# Sequence variants of a nanobody against ribonuclease P protein component 1

The target is archaeal ribonuclease P protein component 1.

Target sequence: MEFNKKRLAISELIGLDVKIIESENRLNMGIKGKIIDETKNMFIIKTKETRKKIIKDQCVFEFKFNGKNIQINGKSLSVRPEERIKQR

Starting nanobody, numbered sequentially: EVQLVESGGGLVQPGGSLTLSCAASGSIRFIFATAWYRQAPGKKRELVAGISVLGPTAYMDSVKGRFTISRDNAKNSVYLQMNSLRAEDTAVYYCAAEIFRNSPDNMLKSYWGQGTLVTVSS

Predicted structure:
Amino acid sequence: MEFNKKRLAISELIGLDVKIIESENRLNMGIKGKIIDETKNMFIIKTKETRKKIIKDQCVFEFKFNGKNIQINGKSLSVRPEERIKQR
Amino acid sequence: EVQLVESGGGLVQPGGSLTLSCAASGSIRFIFATAWYRQAPGKKRELVAGISVLGPTAYMDSVKGRFTISRDNAKNSVYLQMNSLRAEDTAVYYCAAEIFRNSPDNMLKSYWGQGTLVTVSS
């Protein structure tokens, strides 16, 4: 029986700071904020001014981890949040 | 190519202890998270413990206080210390990680080890 490798989504993304550095929707370019909610296909990002609904697979996101900037293609983040480890 | 290799499984009596190890190797730029899963025969795979790049850990309720996950970043290794083992802990334990490879596609990918058997029996 093969191990199901497609279902791994183990980090909590809610609470992380993010910047959109590439987007198919040019109005999303440069959006910077904190992820406050997540579905399979979308982030809700709180900016200084408002909350934005962002389609993950249209964007490349920049995350900051331990002082390093890591650029992640949003297509690889299109996983249901209930499959991630919740961080409290 | 990225590989995860588990070790440390075996046969142990109830109340005993084991330490599982997971070593990651290959073209790794960043490990976003690592977790231990287990699957007993005829049962669904379940998340046992996880550790994120930022340090927070999480445990399933039935192992809290008995199992401890830890990480050695210098060795790209994660450990699961299992104490006070019970028969219901018998399963194949899998290491899994979300890894950002040294690759131009910027894709975060999931990798799984082959598993290590833990048997808790008198």

All structures and effects on binding are computed predictions, not measurements.

## 1. A33Y, N106I and M107Q

With A33Y in CDR1 and N106I and M107Q in CDR3, predicted affinity decreases. Neither this variant nor the starting design docks reliably, so contacts cannot explain the difference. The starting design remains the template, the best design so far.

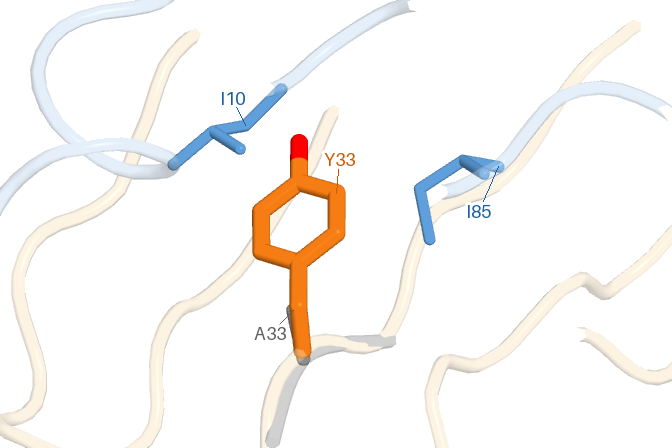
A33Y near target Ile10 and Ile85, with the old binder overlaid on the new pose (old side chain gray, new orange, target residues blue). In every panel, a dashed line is a polar contact in that particular model; the description keeps to bonds found in a majority of the models.

## 2. E98L

The CDR3 swap E98L increases predicted affinity sharply. The nanobody now adopts a well-defined pose, with Leu98 against target Arg84 and Ile85. Leucine probably suits the isoleucine and the aliphatic stem of the arginine, where burying a carboxylate would be costly. This variant becomes the template.

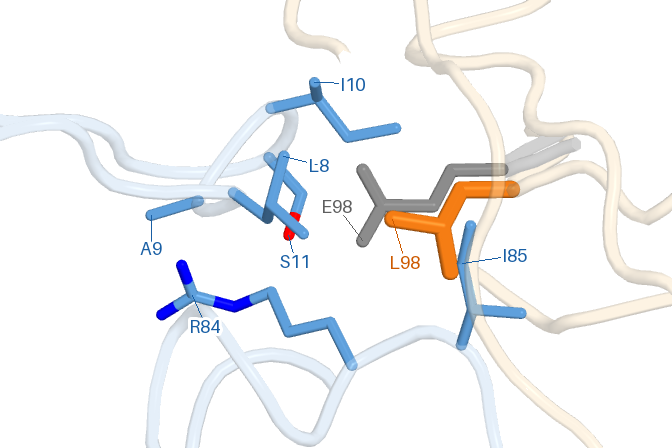
E98L with target Ile10, Arg84 and Ile85.

## 3. F32V, Y59F and A96V

Combining F32V (CDR1), Y59F (CDR2) and A96V (CDR3) greatly decreases predicted affinity. Phe32 rests on target Ser11, Leu13 and Phe65, whereas valine only grazes the last two. Val96 sits more closely against target Ile85, and position 59 makes no stable contact either way. Lost packing at position 32 is a plausible but unisolated cause.

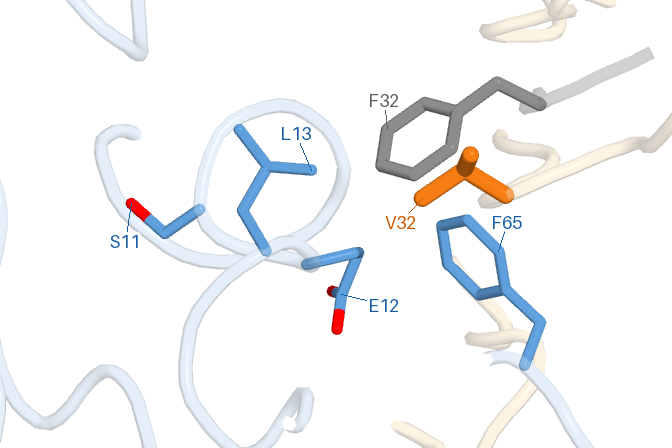
F32V beside target Ser11, Leu13 and Phe65.

## 4. G50L

Predicted affinity decreases steeply with G50L in CDR2. Gly50 lies just within reach of target Ile10, and the leucine variant has no reliable pose. There is probably too little room for a large side chain.

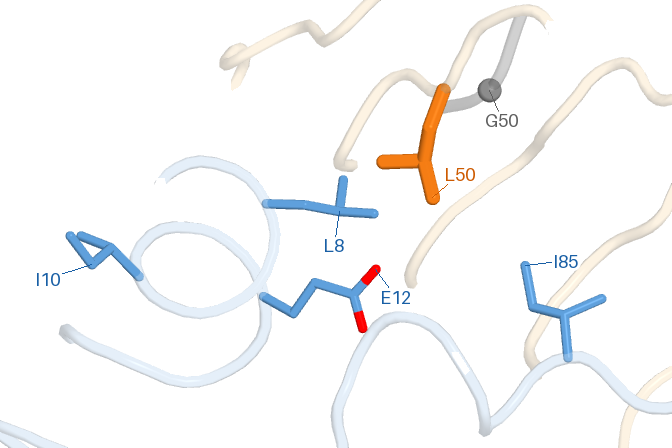
G50L near target Leu8 and Ile10.

## 5. S110W

S110W in CDR3 decreases predicted affinity. Ser110 contacts target Ile85 and hydrogen-bonds to the Lys86 backbone; tryptophan lacks that bond and lies across target Glu12, Arg84 and Ile85. The pose shifts, adding some contacts but separating binder Leu98 from target Ile85, which suggests that the bulky ring displaces the nanobody.

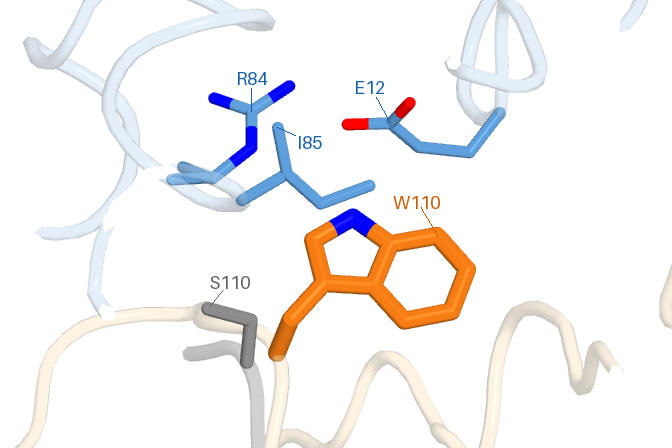
S110W with target Glu12, Arg84 and Ile85, the old binder overlaid on the new pose.

## 6. F32Y, G50M and M107H

Together, F32Y, G50M and M107H cause a large decrease in predicted affinity, and the pose becomes uncertain. In the template, Met107 lies along target Asn73, Lys75 and Ser76. Crowding of target Ile10 by Met50 would match trial 4, although the other swaps may contribute.

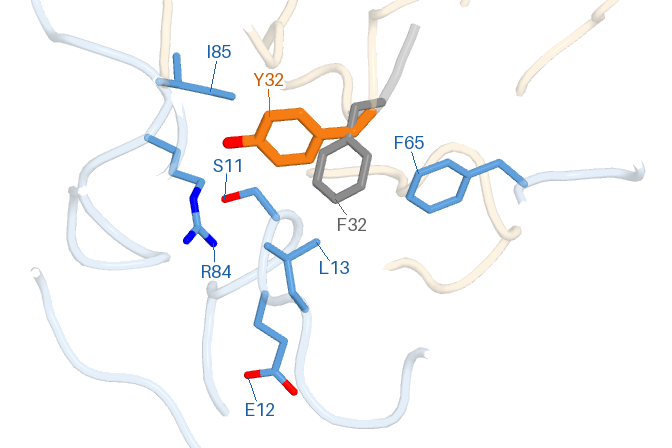
F32Y overlaid on the earlier pose, near target Ser11, Leu13 and Phe65.

## 7. F30V, L98D and N106Y

For F30V in CDR1 with L98D and N106Y, predicted affinity decreases sharply. No dependable pose remains. Template Phe30 contacts target Phe65 and Ile70, while Asn106 contacts target Gln71 and forms a backbone hydrogen bond with Asn73. Returning an acid to position 98 is a likely cause, given trial 2.

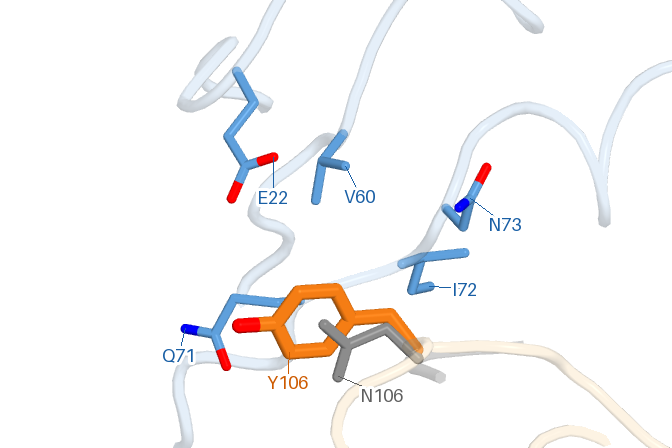
N106Y with target Gln71, Ile72 and Asn73.

## 8. L108G

The CDR3 swap L108G strongly decreases predicted affinity. Leu108 hydrogen-bonds through its backbone to target Ser76, and the variant cannot be placed reliably. Glycine could make the same bond, so the loss may reflect a more flexible loop or missing hydrophobic bulk.

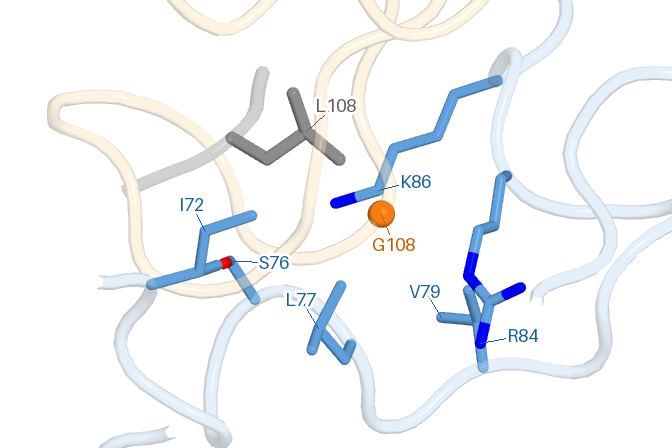
L108G overlaid on the earlier pose, near target Ile72, Ser76 and Leu77.

## 9. F30V, A58S and F100L

Predicted affinity increases when F30V accompanies A58S (CDR2) and F100L (CDR3). Val30 keeps the contacts with target Phe65 and Ile70. Ser58 trades packing against target Leu8 for glancing contact with Arg7 and Ile10. Leu100 retains target Ile72 but loses Ile70 and Gln71.

Elsewhere, binder Ser110 gains hydrogen bonds to the backbone of target Ile85 and Gln87, while binder Ser52 and Trp112 lose hydrogen bonds. No single swap can be credited, and all three enter the template.

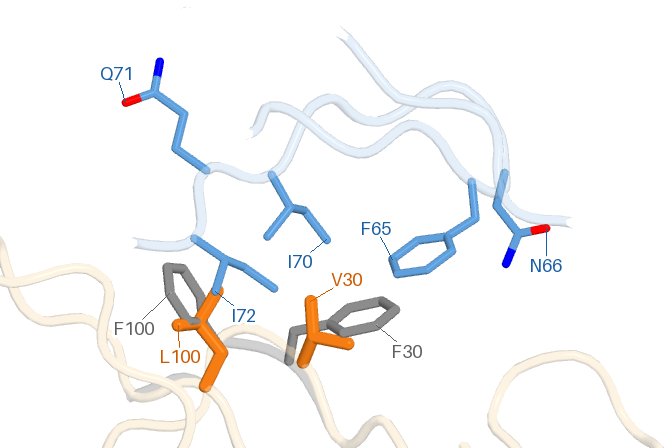
F100L and F30V with target Phe65, Ile70 and Ile72.

## 10. A97L

A97L in CDR3 increases predicted affinity. Both side chains only brush target Ile85. However, binder Phe32 now reaches target Ile70, and binder Val53 gains packing against target Leu13 and a backbone hydrogen bond with Ile10. The benefit therefore appears indirect, perhaps through loop positioning. The template takes on Leu97.

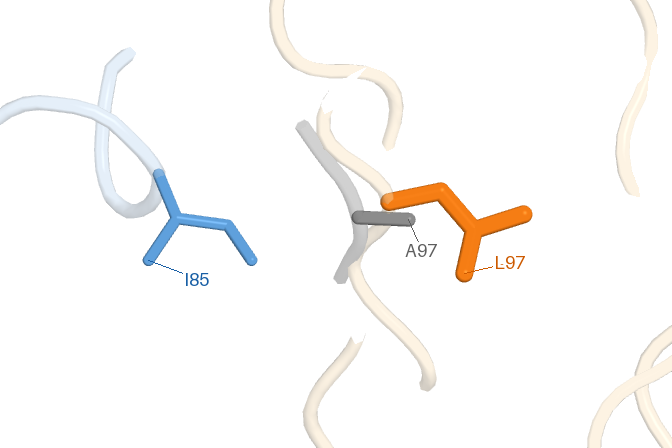
A97L beside target Ile85.

## 11. N106G

N106G leaves predicted affinity essentially unchanged. Glycine gives up packing against target Gln71 and Ile72 but keeps the backbone hydrogen bond with Asn73, suggesting that the side chain adds little. The template retains Asn106.

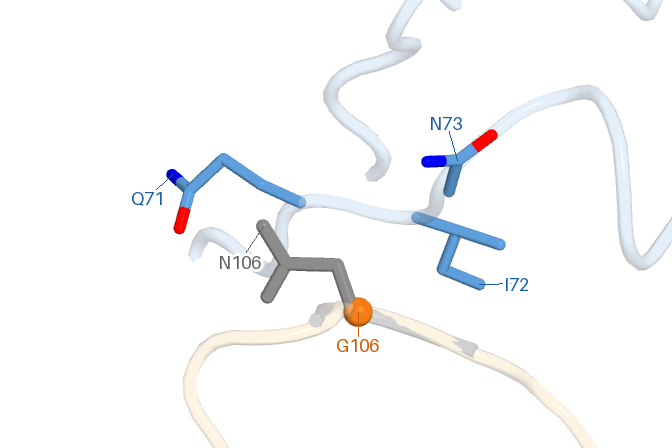
N106G beside target Gln71, Ile72 and Asn73.

## 12. N106S

With N106S, predicted affinity holds steady. Serine loses target Gln71 but preserves the Ile72 contact and the bond to Asn73, again pointing to a main-chain role. The swap is not carried forward.

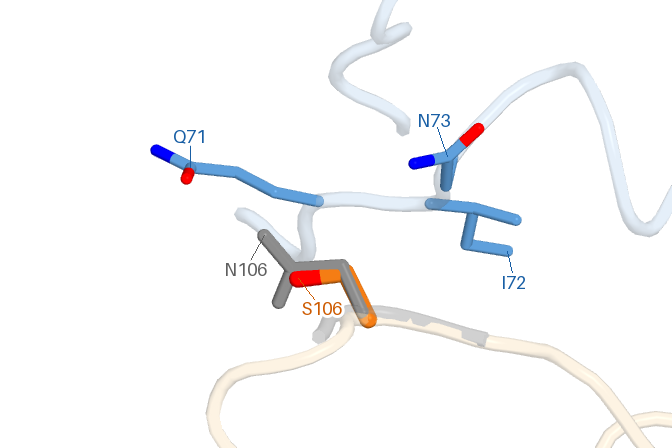
N106S beside target Gln71, Ile72 and Asn73.

## 13. G50A

G50A makes no appreciable difference to predicted affinity. Alanine fits against target Ile10, which glycine scarcely reaches. The space apparently accepts a methyl group, though not the leucine of trial 4. Gly50 stays in the template.

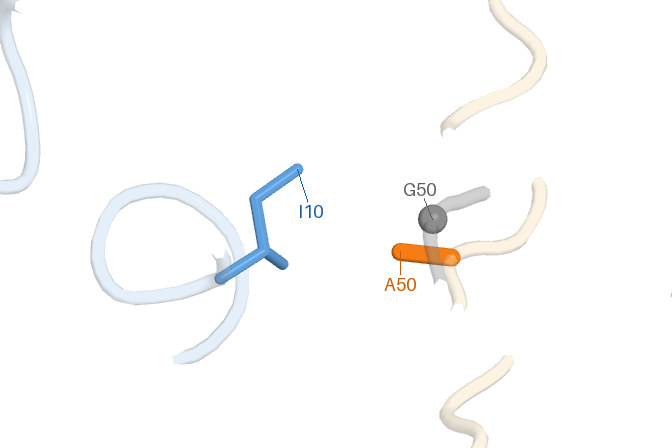
G50A next to target Ile10.

## 14. I51L, S52K and M107Q

The CDR2 swaps I51L and S52K, together with M107Q, greatly decrease predicted affinity. Positions 51 and 52 keep their contacts with target Ile10. Gln107 retains target Ser76 but loses Asn73 and Lys75, and binder Val53 leaves target Leu13. Reduced packing or a long, charged lysine beside a nonpolar patch could be responsible.

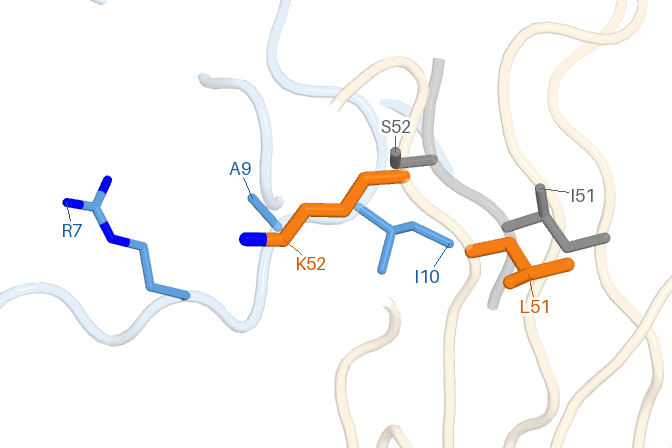
S52K and I51L with target Arg7, Ala9 and Ile10.

## 15. L98Y

L98Y produces a large decrease in predicted affinity. Tyrosine still meets target Arg84 and Ile85 and also reaches Ser11, so the contacts alone do not explain the result. A flat ring with a polar hydroxyl may fit less well than compact, branched leucine.

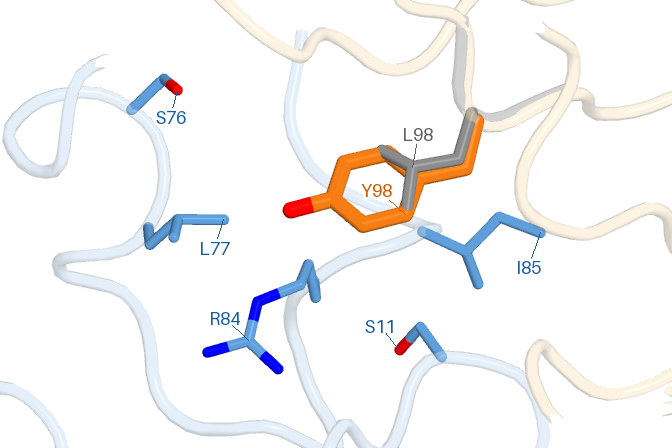
L98Y with target Ser11, Arg84 and Ile85.

## 16. S52D, L97A and L108P

Predicted affinity decreases sharply with S52D, L97A and L108P, and the pose is no longer defined. Template Leu108 contacts target Ile72 and bonds to Ser76; proline restricts the backbone and lacks an amide hydrogen, so it may disrupt this arrangement. L97A also reverses trial 10, and Asp52 adds charge where serine meets target Ile10.

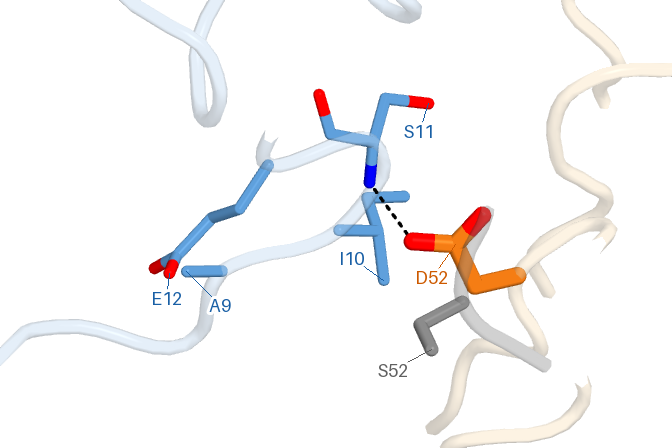
S52D near target Ile10, Ser11 and Glu12.

## 17. L97F, L98D and D105E

The CDR3 swaps L97F, L98D and D105E strongly decrease predicted affinity. The variant lacks a reliable pose. Template Leu97 and Asp105 only skim target Ile85 and Asn73, respectively, so replacing the well-packed Leu98 with an acid is the likeliest cause, though it is not tested alone.

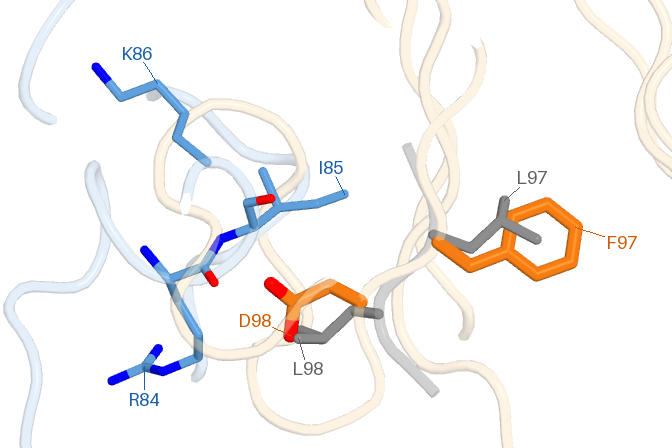
L98D and L97F overlaid on the earlier pose, near target Arg84, Ile85 and Lys86.

## 18. V30F, L98Y and S110V

When V30F, L98Y and S110V are combined, predicted affinity decreases. Phe30 adds contact with target Ile70, and Tyr98 hydrogen-bonds to the backbone of target Ile85. Val110, lacking a hydroxyl, loses the bond to target Gln87, while binder Val53 loses its bond to target Ile10 and contact with Leu13. Tyr98 probably contributes, given trial 15.

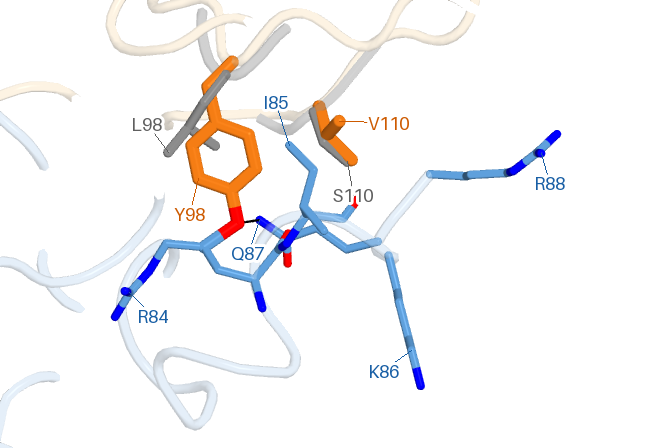
L98Y and S110V with target Arg84, Ile85 and Gln87.

## 19. F32L, S52D and V53I

After F32L, S52D and V53I, predicted affinity is about the same. Leu32 keeps target Phe65 but loses Leu13, Ile70 and Ile72. In CDR2, Asp52 still contacts target Ile10, and Ile53 preserves the backbone bond to it while exchanging target Leu13 and Leu16 for Ser11. The swaps may be individually mild or may offset one another. The template is unchanged.

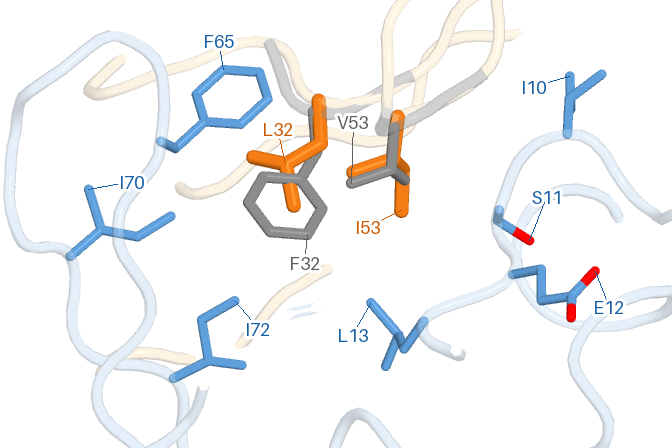
V53I and F32L with target Ile10, Leu13 and Phe65.

## Best design and target preferences

The best design is the template from trial 10, carrying F30V, A58S, A97L, E98L and F100L. Its predicted affinity is far higher than that of the starting design, and its interface is confidently modelled.

Final sequence: EVQLVESGGGLVQPGGSLTLSCAASGSIRVIFATAWYRQAPGKKRELVAGISVLGPTSYMDSVKGRFTISRDNAKNSVYLQMNSLRAEDTAVYYCALLILRNSPDNMLKSYWGQGTLVTVSS

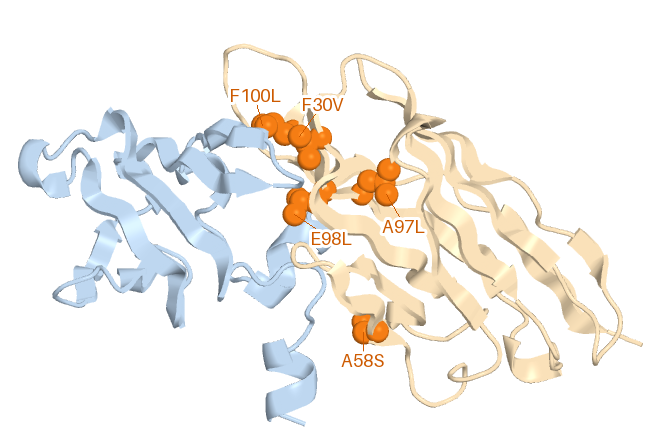
The final complex, with the target pale blue, the binder pale orange and side chains that differ from the start as orange spheres.

The predictions most clearly favor leucine at binder position 98, against target Arg84 and Ile85, with apparently indirect support from binder Leu97. Nonpolar side chains at binder positions 30, 32, 53, 54 and 100 cover the hydrophobic surface formed by target Leu13, Leu16, Phe65, Ile70 and Ile72, with some latitude in size.

Hydrogen bonds involving the main chain complete the modelled interface, linking binder Val53, Asn106, Leu108, Ser110 and Trp112 to target Ile10, Asn73, Ser76, Gln87 and Ile85, respectively. The predictions favor keeping Leu108, the small hydroxyl side chain of Ser110 and, less certainly, Met107. Position 106 accepts asparagine, serine or glycine, and position 50 accepts glycine or alanine.

The predictions disfavor acidic residues or tyrosine at binder position 98, large side chains at 50, tryptophan at 110, and glycine or probably proline at 108.